# Side-chain replacements in a minibinder for a PucR family regulator

The target is a PucR family transcriptional regulator from Paenibacillus.

Target sequence: MNTNHLCYIPSIVPSFSVESDGDTQIILIQNEADVDPMIQRLSQITPEAFIAISRKEANIATGYGQTRSVMNILLVLQPASPIIRYEDVPFLVRFSPADLTSYANIVSKLEDTADLLDTLRSFIHHNGSMTTTADHLNIHRNTLQYRPKRIQTLTGKDPRNWLELIELTHGLLTFYQ

Starting binder sequence: MRLELSAPSGIRVNLIEVRGRRGAEIPRVPNEAPEADDVEPLSLEYVDRRGRRRRAEIYIVRREDGTVEFYNLPPRRR

The two are predicted to dock like this:
Amino acid sequence: MNTNHLCYIPSIVPSFSVESDGDTQIILIQNEADVDPMIQRLSQITPEAFIAISRKEANIATGYGQTRSVMNILLVLQPASPIIRYEDVPFLVRFSPADLTSYANIVSKLEDTADLLDTLRSFIHHNGSMTTTADHLNIHRNTLQYRPKRIQTLTGKDPRNWLELIELTHGLLTFYQ
Amino acid sequence: MRLELSAPSGIRVNLIEVRGRRGAEIPRVPNEAPEADDVEPLSLEYVDRRGRRRRAEIYIVRREDGTVEFYNLPPRRR
């Protein structure tokens, strides 16, 4: 009886994987053409999982740094698509954990207001558009229009203002690690 | 996690990081090496997210066109 084989999926592409803490898997693929098939397979097995993909790198540590930066974006912003390639977010990956400590507290006041956190995340993904954000959250625009002001009251930053939305995004990234 | 593998010259890889929703476990997605005459084992040391040193084995298959494939497990056949 070989119960260990239940954890293995024999039809995946040539790859090597390591596990960290049971909730994270790092997969190395040499052949770039196999990356998309692996992503497709992972999405079938774990449809709600976040997936971060590095560029093709000779330095494995560099590639891992890329996936960590992208994973932080995924975990904090929770975009509609749970799959991000490093090359698709060149601006956002500059918000490394080491550079973020000065803004950590501005979003702490939102921790107990899940609706405002969801609103802020959706606002970030929809470029501050009230209409698109309301559609994404499945709420009426009249309900939505009070939420930016509530966020501003609690954090001191207005998500309707582009530069202040950047500060709020930075705060989110530092608050959740 | 830190991967401290000094790969043979010319090997480049993509990394895919997969994370379950908060607290959920991700099934392992390891891969078995095919039946091949030149499957080579290589030991990999890495450091996990908690700073602990870990060890894994990579099984390497070299293809005629010079590409190198990585696998978690040796060929099933003995």

All structures and binding outcomes here are computed predictions, not measurements.

## I16Y and R19T

Problem: Would the binder replacements I16Y and R19T help or hurt the interaction?

Solution: Hurt, by prediction. On binder strand 2, Ile16 touches target Met38 and Ile53. Tyr16 reaches more of that hydrophobic patch but may crowd it, while Thr19 loses arginine's salt bridge to target Asp23. The starting binder remains the parent, the best design so far, from which each variant is made.

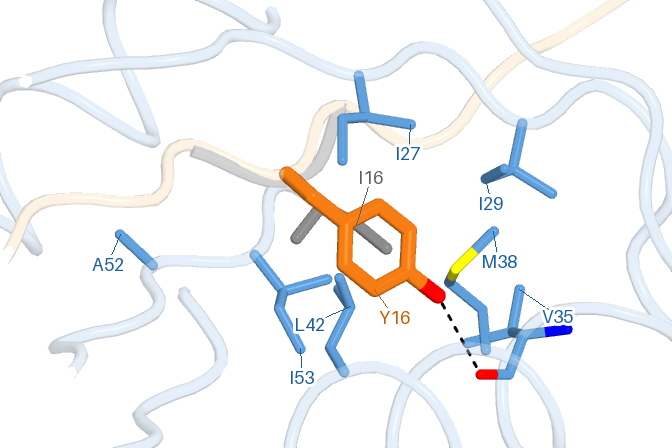
I16Y near target Val35 and Met38, with the old side chain gray, the new orange and target residues blue. These views use one predicted model apiece and draw its polar contacts as dashes; the text follows the consensus of the predictions, so the two can differ.

## V13A, N14F and I26V

Problem: Gain, loss or no change from V13A, N14F and I26V?

Solution: A predicted gain. On strand 2, Phe14 gives up a hydrogen bond to target Ser54 but adds packing against Glu32 and Arg55, perhaps covering their nonpolar stems. Binder Ala13 trades target Ile29 for Leu28, and loop residue Val26 leaves target Thr46. All three replacements enter the parent, their contributions unresolved.

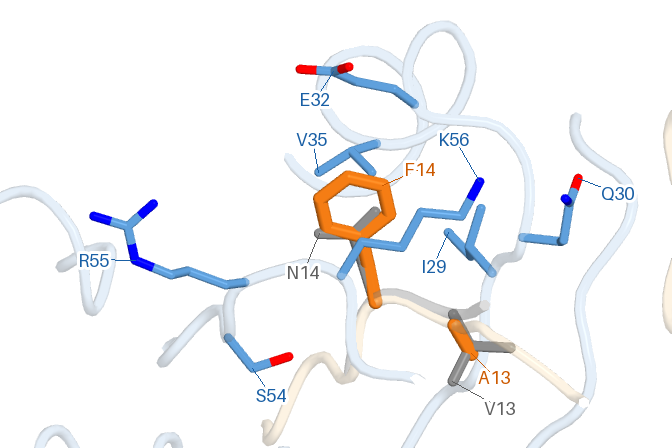
N14F and V13A with target Ile29, Glu32 and Arg55.

## E4K, R21E and L44Y

Problem: How do E4K, R21E and L44Y change affinity?

Solution: They are expected to lower it. Binder loop residue Arg21 lies against target Glu48, Ala49 and Phe50, whereas Glu21 loses this packing and probably repels Glu48. Binder Lys4 makes no lasting contact, and Tyr44 still meets target Phe16.

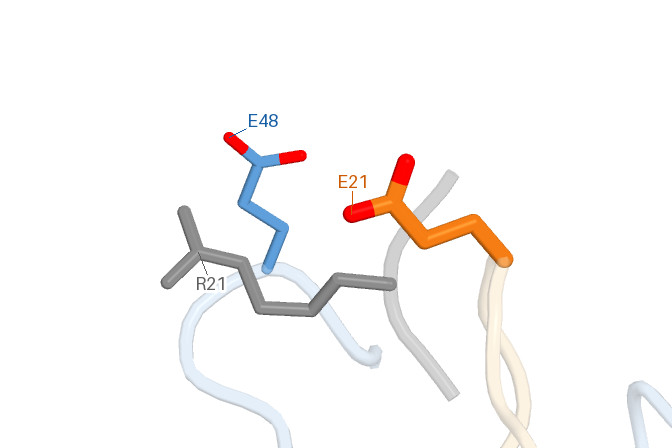
R21E beside target Glu48, with the old binder overlaid on the new pose.

## M1E and E69Y

Problem: Please excuse the basic question, but what do M1E and E69Y do to affinity?

Solution: They reduce predicted affinity. Binder position 1 has no stable partner before or after, and Tyr69 on strand 6 rests on target Pro14 as glutamate does. These contacts leave the loss unexplained.

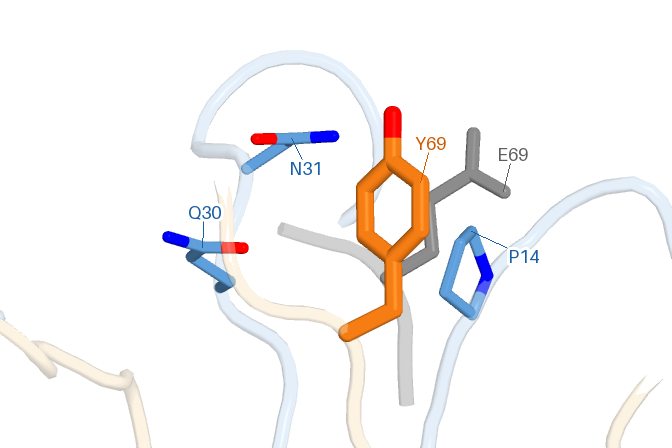
E69Y with target Pro14, Gln30 and Asn31.

## F14Y and N72P

Problem: Do F14Y and N72P weaken the interaction?

Solution: Yes, the modelled interaction weakens greatly, and the binder shifts. Its Tyr14 keeps phenylalanine's contacts, but loop residue Pro72 loses asparagine's contact with target Phe16 and hydrogen bond to Ser17. Proline cannot donate that bond, which may loosen the loop.

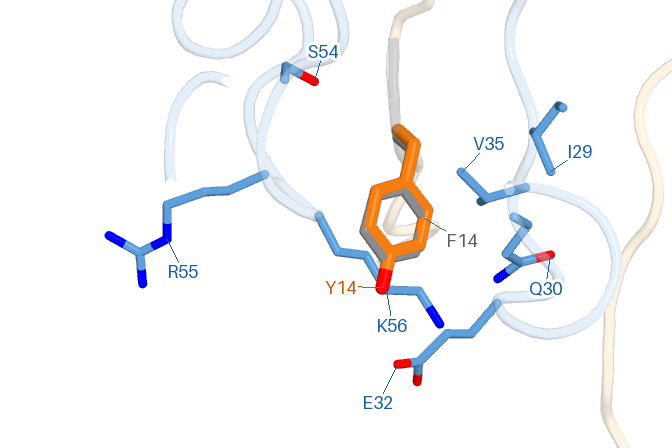
F14Y with target Glu32, Val35 and Lys56.

## R2K, F14E and R19I

Problem: Would R2K, F14E and R19I help or hurt?

Solution: Hurt, as computed. Binder Glu14 loses target Arg55 and brings negative charge beside Glu32, a likely penalty. Binder Ile19 exchanges target Leu75 for Thr24, and Lys2 loses only a glancing contact with target Tyr64.

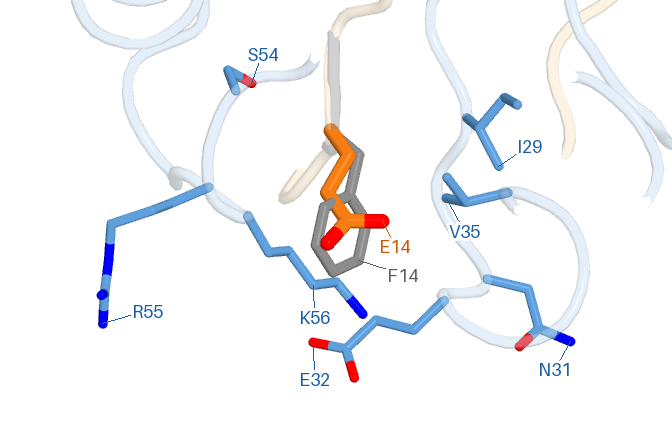
F14E with target Glu32, Arg55 and Lys56.

## N31S and I58L

Problem: Gain, loss or no change from N31S and I58L?

Solution: A computed gain. Binder loop residue Ser31 hydrogen-bonds to the target backbone at Ser15 instead of Val13, perhaps a better fit for a short polar group. On strand 5, Leu58 keeps contact with target Phe16. Either could be responsible, and both join the parent.

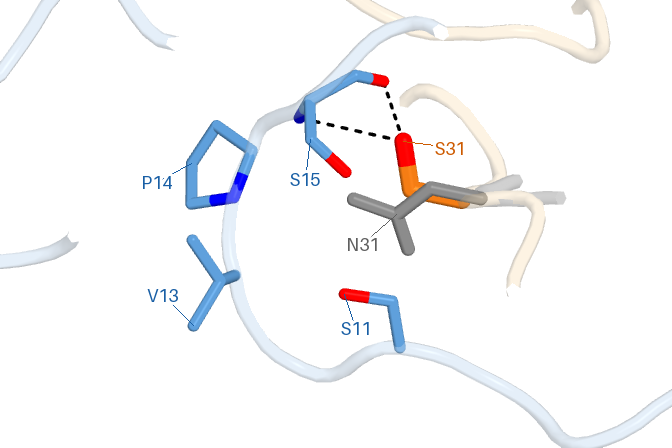
N31S with target Ser11, Val13 and Ser15.

## L15M, Y46D and E69R

Problem: How do L15M, Y46D and E69R change affinity?

Solution: Predicted affinity falls sharply, and the binder moves. On strand 4, Asp46 loses tyrosine's packing against target Val18 and hydrogen bond to Glu19, plausibly because a short acid suits that surface poorly. Binder Arg69 leaves target Pro14, while Met15 trades target Ile60 for Thr67.

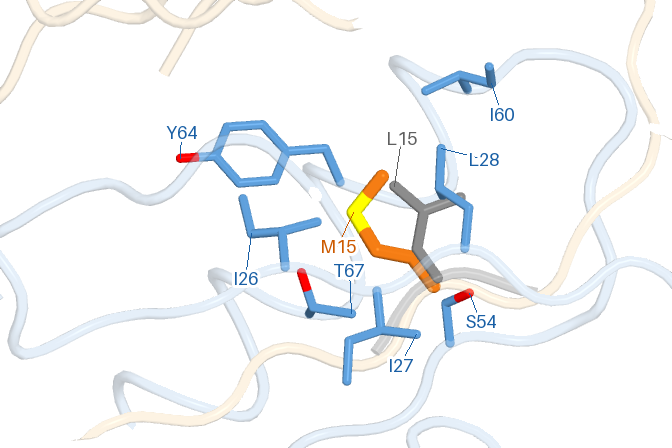
L15M with target Ile60, Tyr64 and Thr67.

## M1V and V29L

Problem: What do M1V and V29L do to affinity?

Solution: They leave predicted affinity about the same. On strand 3, Leu29 keeps target Ile9 and swaps Ile27 and Met38 for Leu42, seemingly an even hydrophobic trade. Binder Val1 loses packing but retains its backbone bond to target Tyr64. Neither is kept.

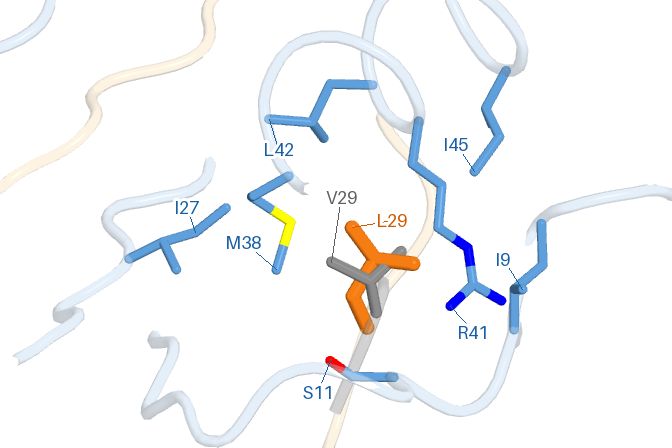
V29L with target Ile9, Met38 and Leu42.

## E17R and L73I

Problem: Do E17R and L73I weaken the interaction?

Solution: Yes, severely in the prediction, which yields no reliable bound arrangement. In the parent, Glu17 on strand 2 hydrogen-bonds to target Thr67 and forms a salt bridge with Arg68, so reversing its charge probably brings repulsion. Binder Leu73 has no regular contact to lose.

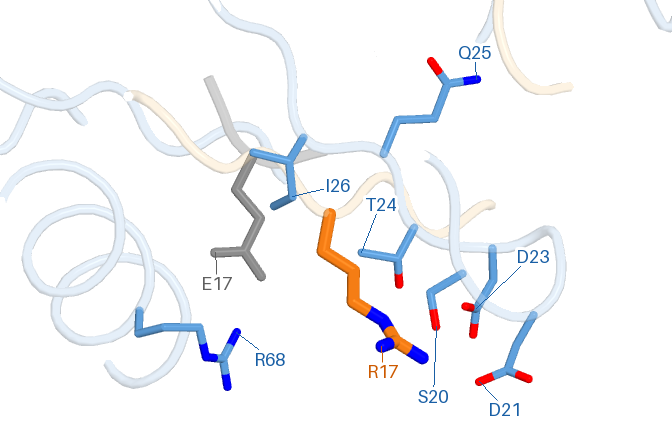
E17R overlaid on the earlier design's pose, with target Ile26 and Arg68.

## I16A and R50M

Problem: Would I16A and R50M help or hurt?

Solution: They are predicted to hurt badly, leaving the binder's placement uncertain. Alanine probably leaves a gap where binder Ile16 meets target Met38 and Ile53. Neutral methionine also cannot reproduce the salt bridge from binder Arg50 to target Asp21.

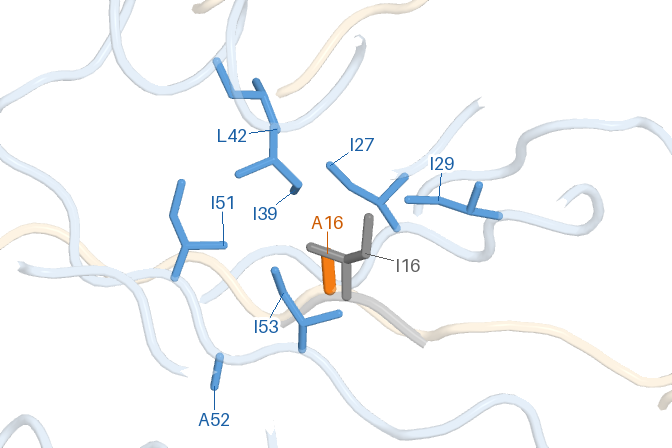
I16A with target Ile27, Leu42 and Ile53.

## F14W and R50Y

Problem: Gain, loss or no change from F14W and R50Y?

Solution: A predicted loss. Binder Trp14 extends its packing to target Gln30 and Asn31, but loop residue Tyr50 only grazes target Asp21. The missing salt bridge may outweigh any benefit of the larger ring.

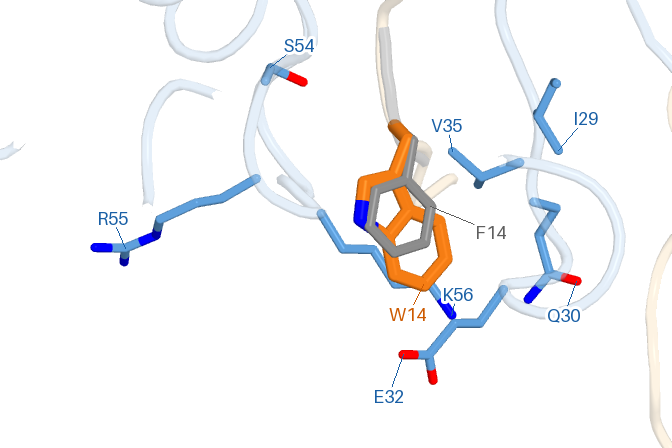
F14W with target Gln30, Glu32 and Val35.

## E17L, P27F and N72Q

Problem: How do E17L, P27F and N72Q change affinity?

Solution: Computed affinity drops steeply, and no dependable complex emerges. Binder Leu17 cannot make glutamate's polar bonds to target Thr67 and Arg68. In the binder's loops, Phe27 may overfill proline's place against target Ile9, Ile45 and Thr46, and the longer Gln72 may overshoot target Ser17.

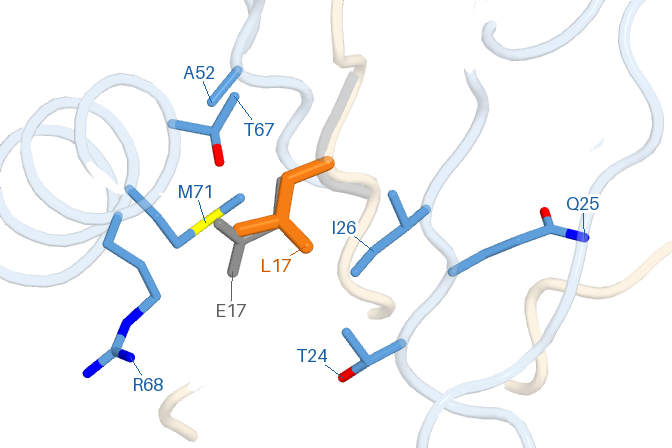
E17L with target Thr67, Arg68 and Met71.

## L15Y and E69D

Problem: A basic question again: what do L15Y and E69D do to affinity?

Solution: They leave modelled affinity roughly alone. On strand 2, Tyr15 loses target Ile26 but keeps Leu28, Ile60, Gly63 and Tyr64, suggesting room for a ring. Binder Asp69 adds a hydrogen bond to target Asn31. The parent is unchanged.

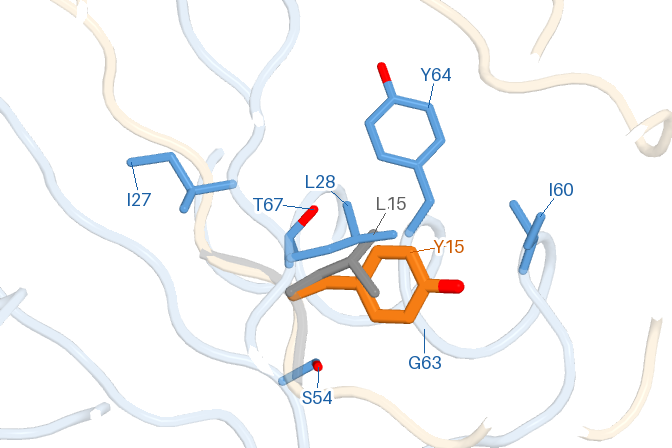
L15Y with target Leu28, Ile60 and Tyr64.

## I16Y and R49Y

Problem: Do I16Y and R49Y weaken the interaction?

Solution: Yes, the predicted interaction weakens. Binder loop residue Tyr49 forfeits arginine's salt bridges to target Asp21 and Asp23. Binder Tyr16 again broadens its contacts while Val18 loses target Leu42. This hints at crowding, though I16Y is never tested alone.

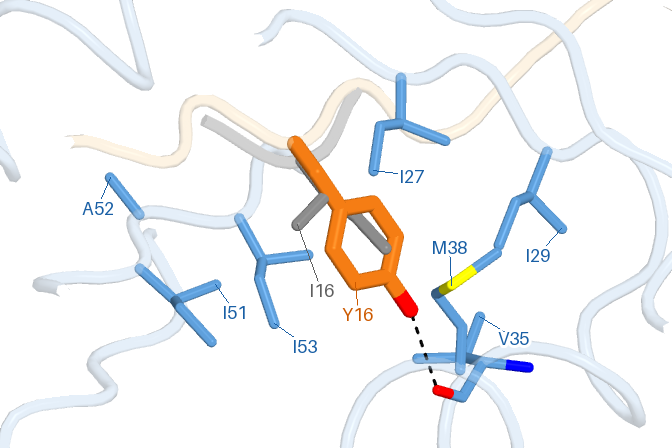
I16Y with target Ile29, Val35 and Met38.

## L15S and N72M

Problem: Would L15S and N72M help or hurt?

Solution: Hurt greatly, by prediction, with no trustworthy binding position. Small, polar Ser15 probably cannot fill leucine's hydrophobic site among target Ile26, Leu28, Ile60 and Tyr64. Binder Met72 lacks the amide that bonds to target Ser17.

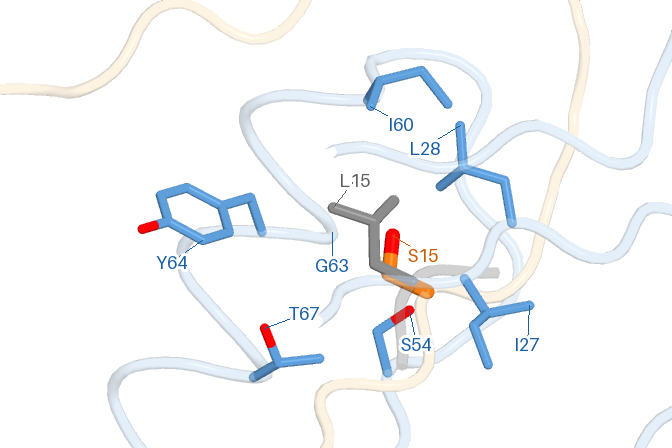
L15S with target Leu28, Ile60 and Tyr64.

## F14L, L44M and L58T

Problem: Gain, loss or no change from F14L, L44M and L58T?

Solution: A modelled loss. Binder Leu14 keeps phenylalanine's partners, and Met44 and Thr58 still touch target Phe16, so these contacts explain little. Less nonpolar surface at positions 14 and 58 may matter.

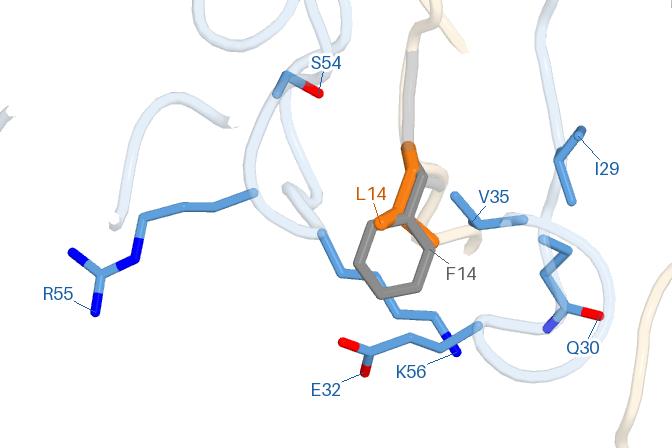
F14L with target Glu32, Val35 and Arg55.

## R12P and P30H

Problem: How do R12P and P30H change affinity?

Solution: They are expected to raise it. On strand 3, His30 keeps contact with target Tyr8 and adds a backbone hydrogen bond to Ile9, plausibly through the NH that proline lacks. Binder loop residue Pro12 loses a hydrogen bond to target Lys56 but still rests against it. Both are kept and share the credit.

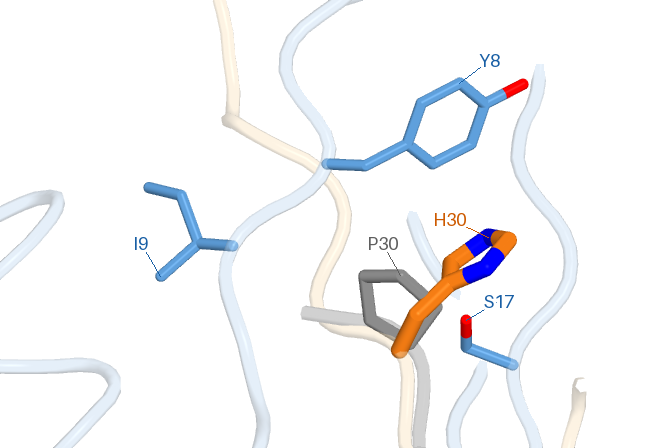
P30H with target Tyr8, Ile9 and Ser17.

## The resulting binder

The best design carries R12P, V13A, N14F, I26V, P30H, N31S and I58L, and is predicted to bind far better than the start.

Final sequence: MRLELSAPSGIPAFLIEVRGRRGAEVPRVHSEAPEADDVEPLSLEYVDRRGRRRRAELYIVRREDGTVEFYNLPPRRR

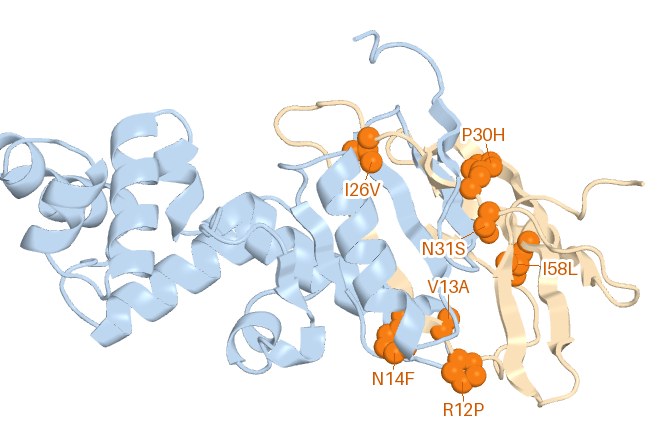
The final complex, target pale blue and binder pale orange, with side chains that differ from the start as orange spheres.

## What this target wants

The predictions favor a binder strand, positions 13 to 19, whose backbone pairs with target strands on both sides. Along it they prefer phenylalanine at 14, leucine or possibly tyrosine at 15, isoleucine at 16, and glutamate at 17 facing target Arg68.

Elsewhere they favor an available backbone NH at binder position 30, serine at 31, and leucines at 44 and 58 against target Phe16. They also favor binder Tyr46 on target Val18, arginines at 49 and 50 near target Asp21, and binder Asn72 bonded to target Ser17.

Because replacements come in groups, these preferences are inferences. The predictions argue against acids beside target Glu32 or Glu48, small side chains at binder positions 15 and 16, tyrosine at 16, and giving up the polar bonds at 17, 49, 50 or 72.